# Substitutions in a minibinder against a carboxymuconolactone decarboxylase-like protein

The target was a bacterial carboxymuconolactone decarboxylase-like domain-containing protein.

Target sequence: MTDPKKPGIEMRRHVMGDAFVDRALGNATEFTQPLQDFINEHAWGSVWNREGLPLKTRSLITLAALTALKCPQELKGHVRGALNNGCTVEEIREALLHCAVYAGVPAAVVAFRAAQEVIDEYQKPQ

Starting binder sequence: GPEYPSLPRDGNTPEKTRRRARLAVEYIEAGGSDPEQLEKAAFDIRIAIRNDPESDDAEARRFRRAL

Structure prediction before any mutation:
Amino acid sequence: MTDPKKPGIEMRRHVMGDAFVDRALGNATEFTQPLQDFINEHAWGSVWNREGLPLKTRSLITLAALTALKCPQELKGHVRGALNNGCTVEEIREALLHCAVYAGVPAAVVAFRAAQEVIDEYQKPQ
Amino acid sequence: GPEYPSLPRDGNTPEKTRRRARLAVEYIEAGGSDPEQLEKAAFDIRIAIRNDPESDDAEARRFRRAL
Repeated sequence: MTDPKKPGIEMRRHVMGDAFVDRALGNATEFTQPLQDFINEHAWGSVWNREGLPLKTRSLITLAALTALKCPQELKGHVRGALNNGCTVEEIREALLHCAVYAGVPAAVVAFRAAQEVIDEYQKPQ
Repeated sequence: GPEYPSLPRDGNTPEKTRRRARLAVEYIEAGGSDPEQLEKAAFDIRIAIRNDPESDDAEARRFRRAL
């Protein structure tokens, strides 16, 4: 990462957490760096910074999209992001259940399993 | 001069976000002048406002005034 001041990076760290961002940046290779640059600029520096929706609402929309696309690894990061943004476990449950109707039960089962793992970890005393 | 310490961003609950914004306001009101730290402090305050945009209590007003 060449410029930690970029607005996208700070928003990404706020939503996803420092550990997540450190891993994403630390795991980047010459081959994947342009994708990381795109994600930081266009997702986190642009859309997520728009004030037209609350951050928690953007998190729920993101969970629904990732459920429909069957991306459980990305979903797990964003479940943590949703909790960080103040979504309750119930709100996350309702969003994923809604996807069972519109994205199909198998996709929802995968999403529920992935989300359960993150919720269990997030709720541990520290 | 005053410094703005960066709190870890793991588990960024609404309560931790509000606490960070209070520290950011304290930095600004103490005369904090480092451009990079001011930018980070402003970001932390904006997030707290964005999490509760309809609030108009004394703390919310203090956050908005600091920006």

All structures and outcomes described here are computed predictions, and none has been checked by experiment.

## Trial 1: R50F

R50F left predicted binding about the same, so the starting design stayed. From helix 2, binder Arg50 had hydrogen-bonded to the backbone of target Trp48, Arg50 and Leu53 and rested against Leu55, close to the like charge of target Arg58. Relief from that repulsion may have offset the lost bonds, but the phenylalanine could not be placed reliably.

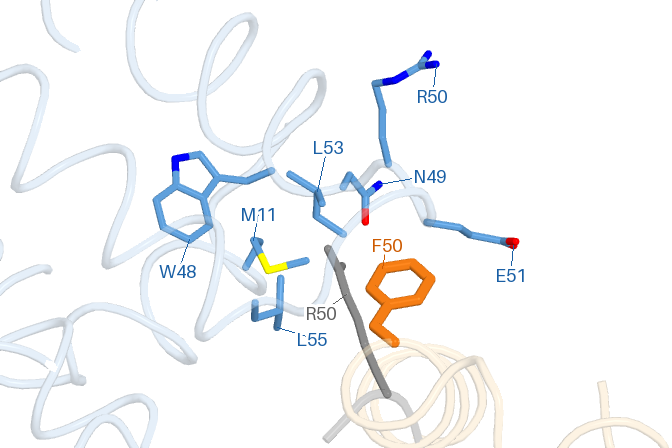
R50F, with the old side chain in gray, the new one in orange and target residues, including Trp48, Arg50, Leu53 and Leu55, in blue. These views use one predicted model apiece and draw its polar contacts as dashes; the text goes by what most predictions agree on, which may be fewer bonds.

## Trial 2: F43H

The F43H variant was predicted to bind worse and was dropped. Binder Phe43, in helix 2, had lain against target Glu10, Met11 and His14. The histidine's position was uncertain, but a smaller, more polar ring probably suited the surface around the methionine less well.

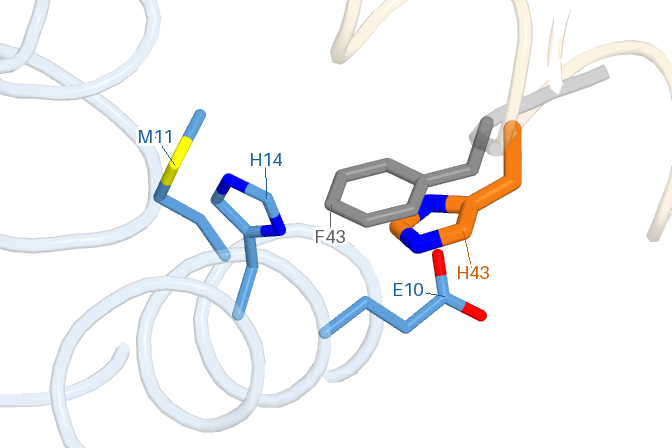
F43H beside target Glu10, Met11 and His14.

## Trial 3: D10S

D10S made no appreciable difference to predicted binding and was not kept. In the binder's N-terminal loop, Asp10 had hydrogen-bonded to the backbone of target Asp18 and Ala19. Serine held no lasting contact, which suggested that those bonds brought little net benefit.

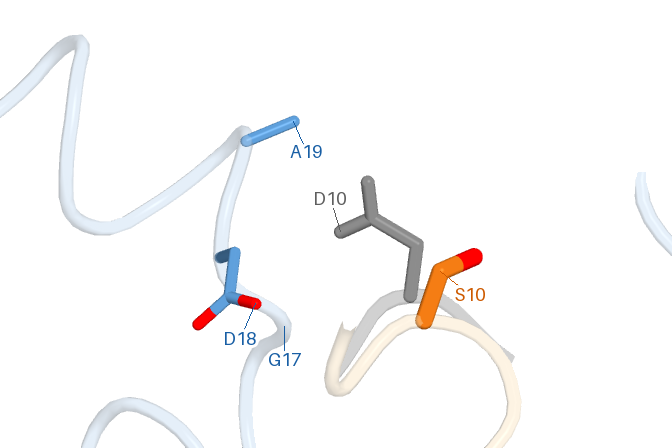
D10S with target Gly17, Asp18 and Ala19.

## Trial 4: D10N

With D10N, the binder was predicted to bind about as well as the starting design, which remained in place. Asparagine, a neutral counterpart of aspartate, only grazed target Asp18. Again the loop seemed able to spare the aspartate's hydrogen bonds.

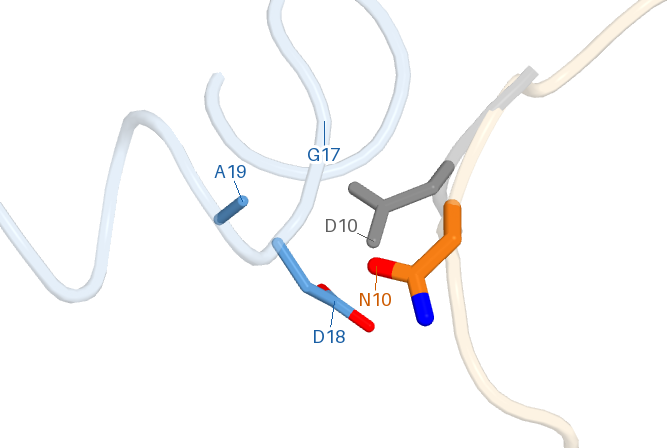
D10N near target Gly17, Asp18 and Ala19.

## Trial 5: T17Q

T17Q was neutral for predicted binding and was set aside. Binder Thr17, in helix 1, had touched target His14. The longer glutamine had no well-defined placement, so the contacts offered no explanation.

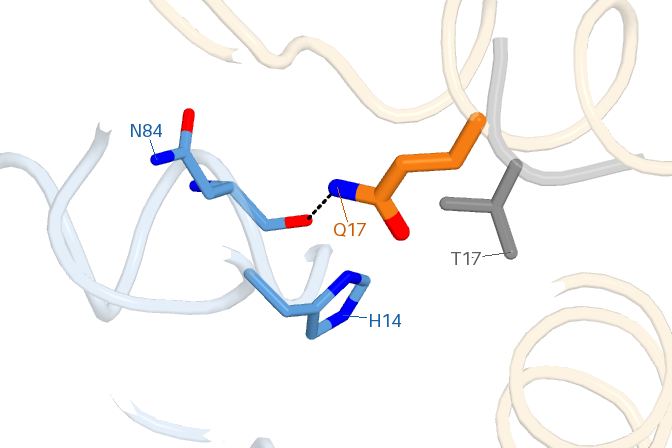
T17Q alongside target His14 and Asn84.

## Trial 6: R9K

Predicted binding held level with R9K, and the arginine stayed. In the binder loop, Arg9 had leaned on target Arg13 and Asp18, while lysine retained only the hydrogen bond from its backbone to Asp18. Binder Asp10 also lost its bond to target Ala19, and binder Thr17 its contact with target His14. The lost contacts apparently mattered little in this design.

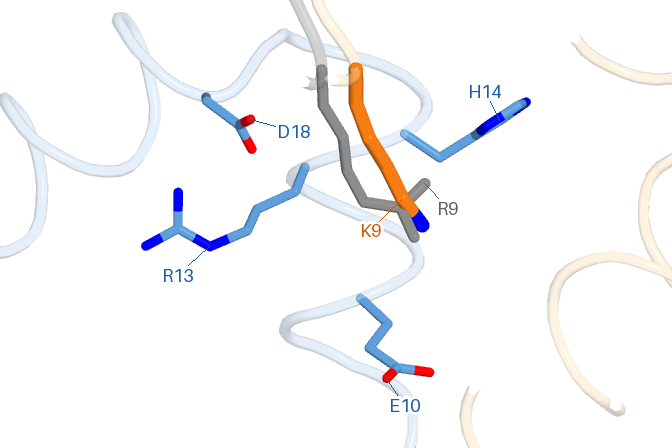
R9K among target Glu10, Arg13, His14 and Asp18.

## Trial 7: E36A

The E36A variant was predicted to bind neither better nor worse and was not adopted. Binder Glu36, in helix 2, had lain against target Lys5. Alanine made no persistent contact, and binder Thr17 again parted from target His14, so both interactions looked peripheral.

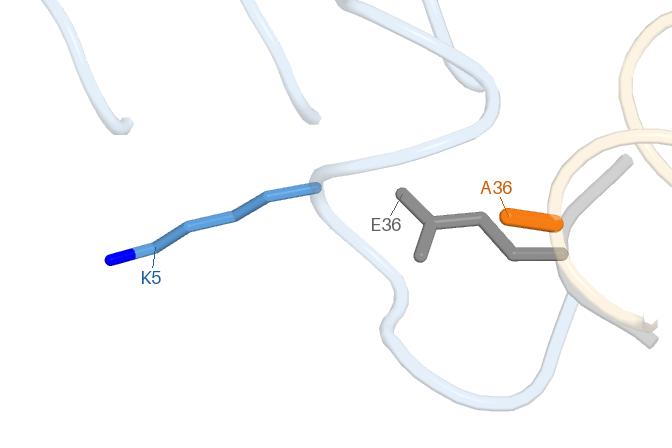
E36A next to target Lys5.

## Trial 8: I47Y

The I47Y variant was predicted to bind better and became the best design so far. Binder Ile47, in helix 2, had contacted target Met11 and His14. Tyrosine kept those partners, reached target Val15 and Leu55, and hydrogen-bonded to Asn85. Its ring probably covered this largely nonpolar patch more fully while offering a hydroxyl to the polar edge.

Elsewhere, binder Arg9 gained a salt bridge to target Asp18 and contact with His14, though it also neared the like charge of Arg13. Binder Pro14, Thr17 and Arg50 lost their links to target Gly86, His14 and Leu53, respectively.

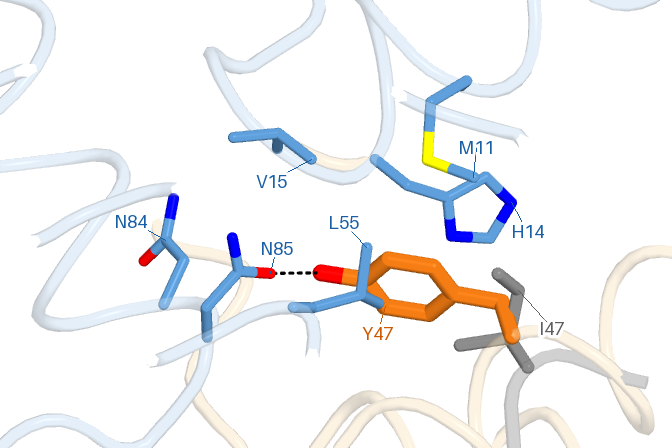
I47Y with target Met11, His14, Val15, Leu55 and Asn85.

## Trial 9: D10G

Added to the Tyr47 design, D10G left predicted binding essentially unchanged and was not carried forward. Binder Asp10 had bonded to the backbone of target Asp18 and Ala19 while sitting near the negative charge of Asp18. Glycine bonded to that aspartate through its own backbone.

Binder Arg9 traded contacts with target Glu10, Arg13 and His14 for a salt bridge to Asp22, while binder Asn12 and Arg20 gained contacts with target His14. These gains and losses may have cancelled.

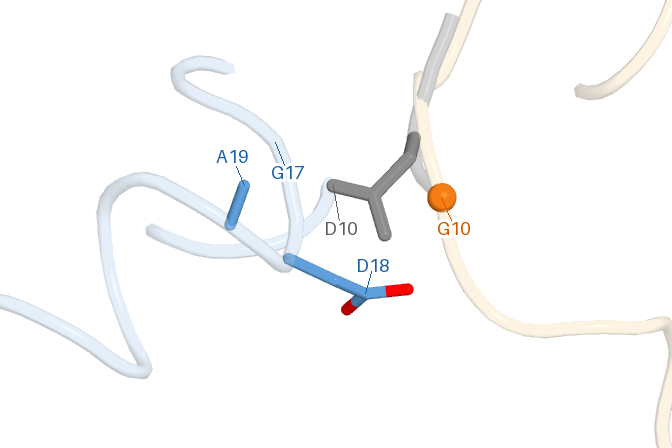
D10G beside target Gly17, Asp18 and Ala19.

## Trial 10: Y47N

With Y47N, the design was predicted to bind far worse, so tyrosine stayed. Binder Tyr47 had spanned target Met11, His14, Val15 and Leu55 and bonded to Asn85. Asparagine could not be positioned with certainty. Although able to form hydrogen bonds, it was probably too short and polar to replace the ring.

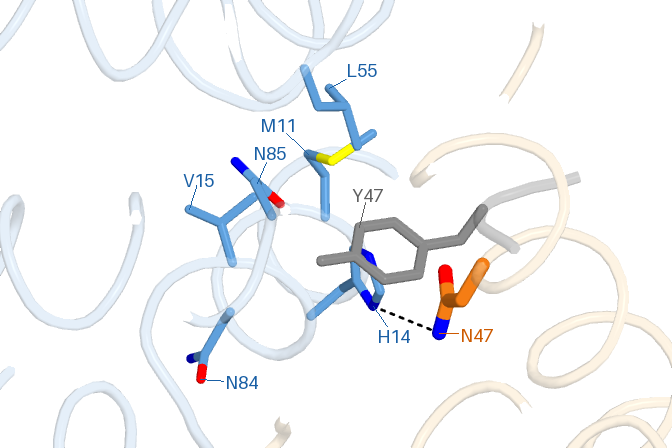
Y47N among target Met11, His14, Val15, Leu55 and Asn85.

## Trial 11: G11N

G11N gave a design predicted to bind better, and it was carried forward with I47Y. Binder Gly11 had made no stable contact from the loop. Asparagine hydrogen-bonded to target Arg80 and settled against Tyr122, and the backbone of binder Asn12 gained a bond to target Asn84. The benefit plausibly came from anchoring the loop to additional target surface.

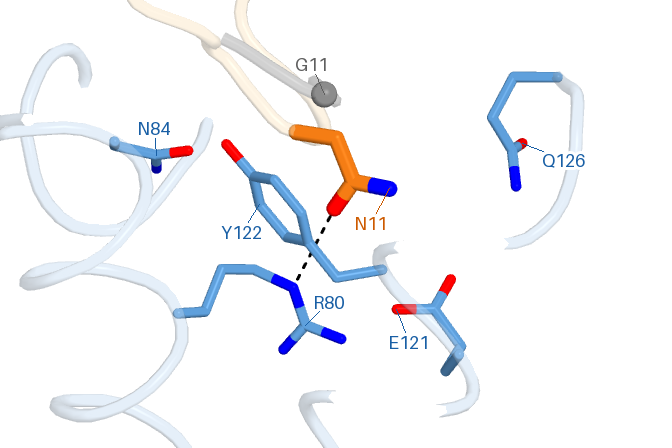
G11N near target Arg80, Asn84 and Tyr122.

## Trial 12: N51L

The N51L variant was predicted to bind far better and became the best design so far. In binder helix 2, both the old asparagine and the new leucine rested against target Asn85. Binder Asp10 gained contacts with target Gly17 and Ala19. These modest changes did not explain so large an effect, although leucine favors helices more than asparagine does and may have been easier to bury.

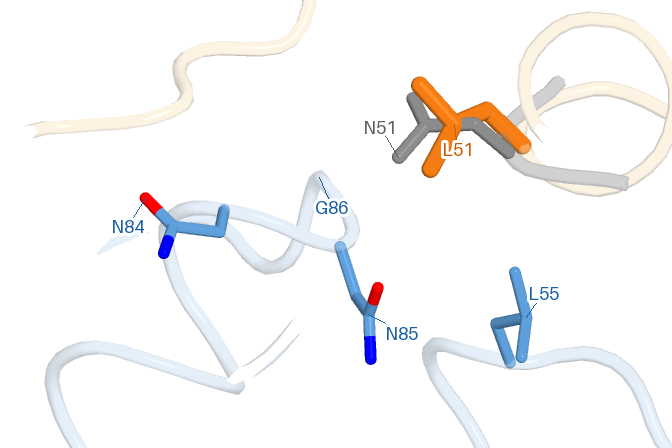
N51L with target Leu55, Asn84, Asn85 and Gly86.

## Trial 13: N12K

N12K produced a design predicted to bind far worse and was discarded. In the binder loop, Asn12 had hydrogen-bonded to the backbone of target His14. Lysine instead touched and bonded to the histidine's side chain, while keeping its own backbone bond to target Asn84.

Binder Arg9 lost a bond to target His14, and binder Asp10 lost contacts with target Gly17 and Ala19. New links from binder Asn11 to target Glu121 and from binder Pro14 to target Gly86 did not compensate. The short amide probably held the loop in a way that lysine could not.

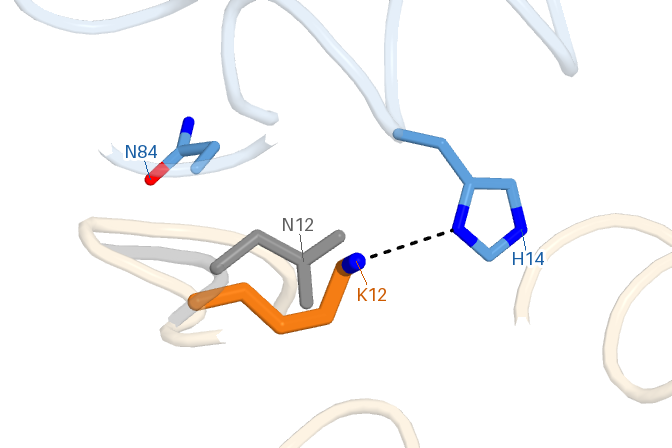
N12K beside target His14 and Asn84.

## Trial 14: P14R

With P14R, the binder was predicted to bind far worse than the best design so far, and proline was retained. Binder Pro14, in helix 1, had sat against target Asn84, whereas arginine found no consistent partner. Binder Asn12 gained contact with that asparagine, but binder Lys40 lost its salt bridge to target Glu10. The rigid proline may have helped set the geometry between loop and helix.

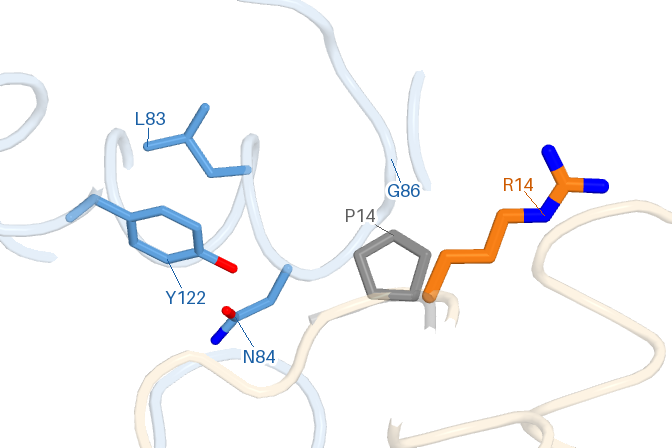
P14R near target Leu83, Asn84, Gly86 and Tyr122.

## Trial 15: K40F

The K40F variant was predicted to bind worse and was dropped. From helix 2, binder Lys40 had formed a salt bridge with target Glu10. Phenylalanine lay against target Lys6 and Glu10, but a nonpolar ring was probably a poor exchange for an ion pair on this charged surface.

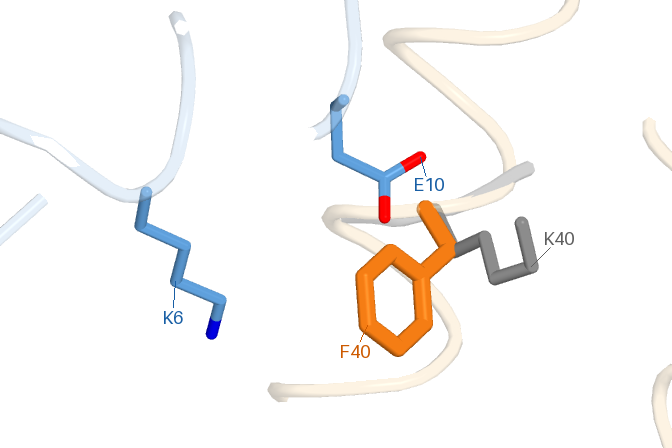
K40F with target Lys6 and Glu10.

## Trial 16: A66I

A66I had no clear effect on predicted binding and was not kept. Neither alanine nor isoleucine maintained contact with the target from this position in binder helix 3, consistent with a site outside the interface.

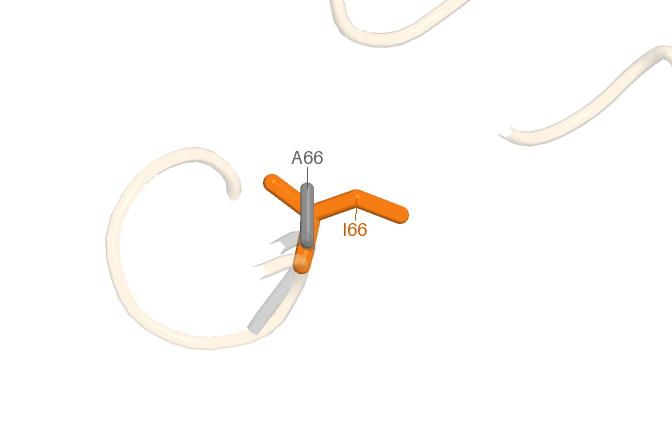
A66I, with no target residue near enough to be drawn.

## The resulting design

The best design overall carried G11N+I47Y+N51L. It was predicted to bind far better than the starting design, and its interface was modelled with confidence.

Final binder sequence: GPEYPSLPRDNNTPEKTRRRARLAVEYIEAGGSDPEQLEKAAFDIRYAIRLDPESDDAEARRFRRAL

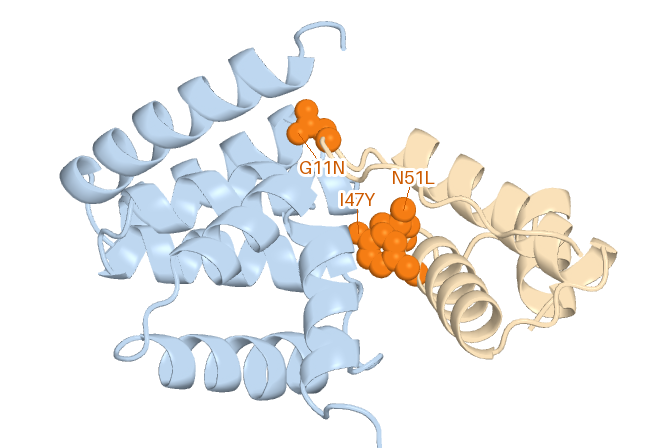
The whole final complex, with the target in pale blue, the binder in pale orange and the side chains that differ from the start as orange spheres.

## What this target wants from a binder

Along binder helix 2, the predictions favored aromatic rings over target Met11 and His14: phenylalanine at 43 and tyrosine at 47, the latter also reaching target Leu55 and Asn85. They preferred nonpolar leucine at binder position 51, beside target Asn85, and positively charged lysine at 40, opposite target Glu10.

In the binder loop, they favored short amides, with Asn11 bonding to target Arg80 and Asn12 to the backbone of target His14. Just beyond it, compact Pro14 of the binder was preferred against target Asn84.

Binder positions 9, 10, 17, 36, 50 and 66 tolerated the substitutions tried but gained nothing, even where the original residue had looked well connected. The predictions argued against smaller polar side chains at binder positions 43 and 47, long positive ones at 12 and 14, and an aromatic ring in place of the charge at 40.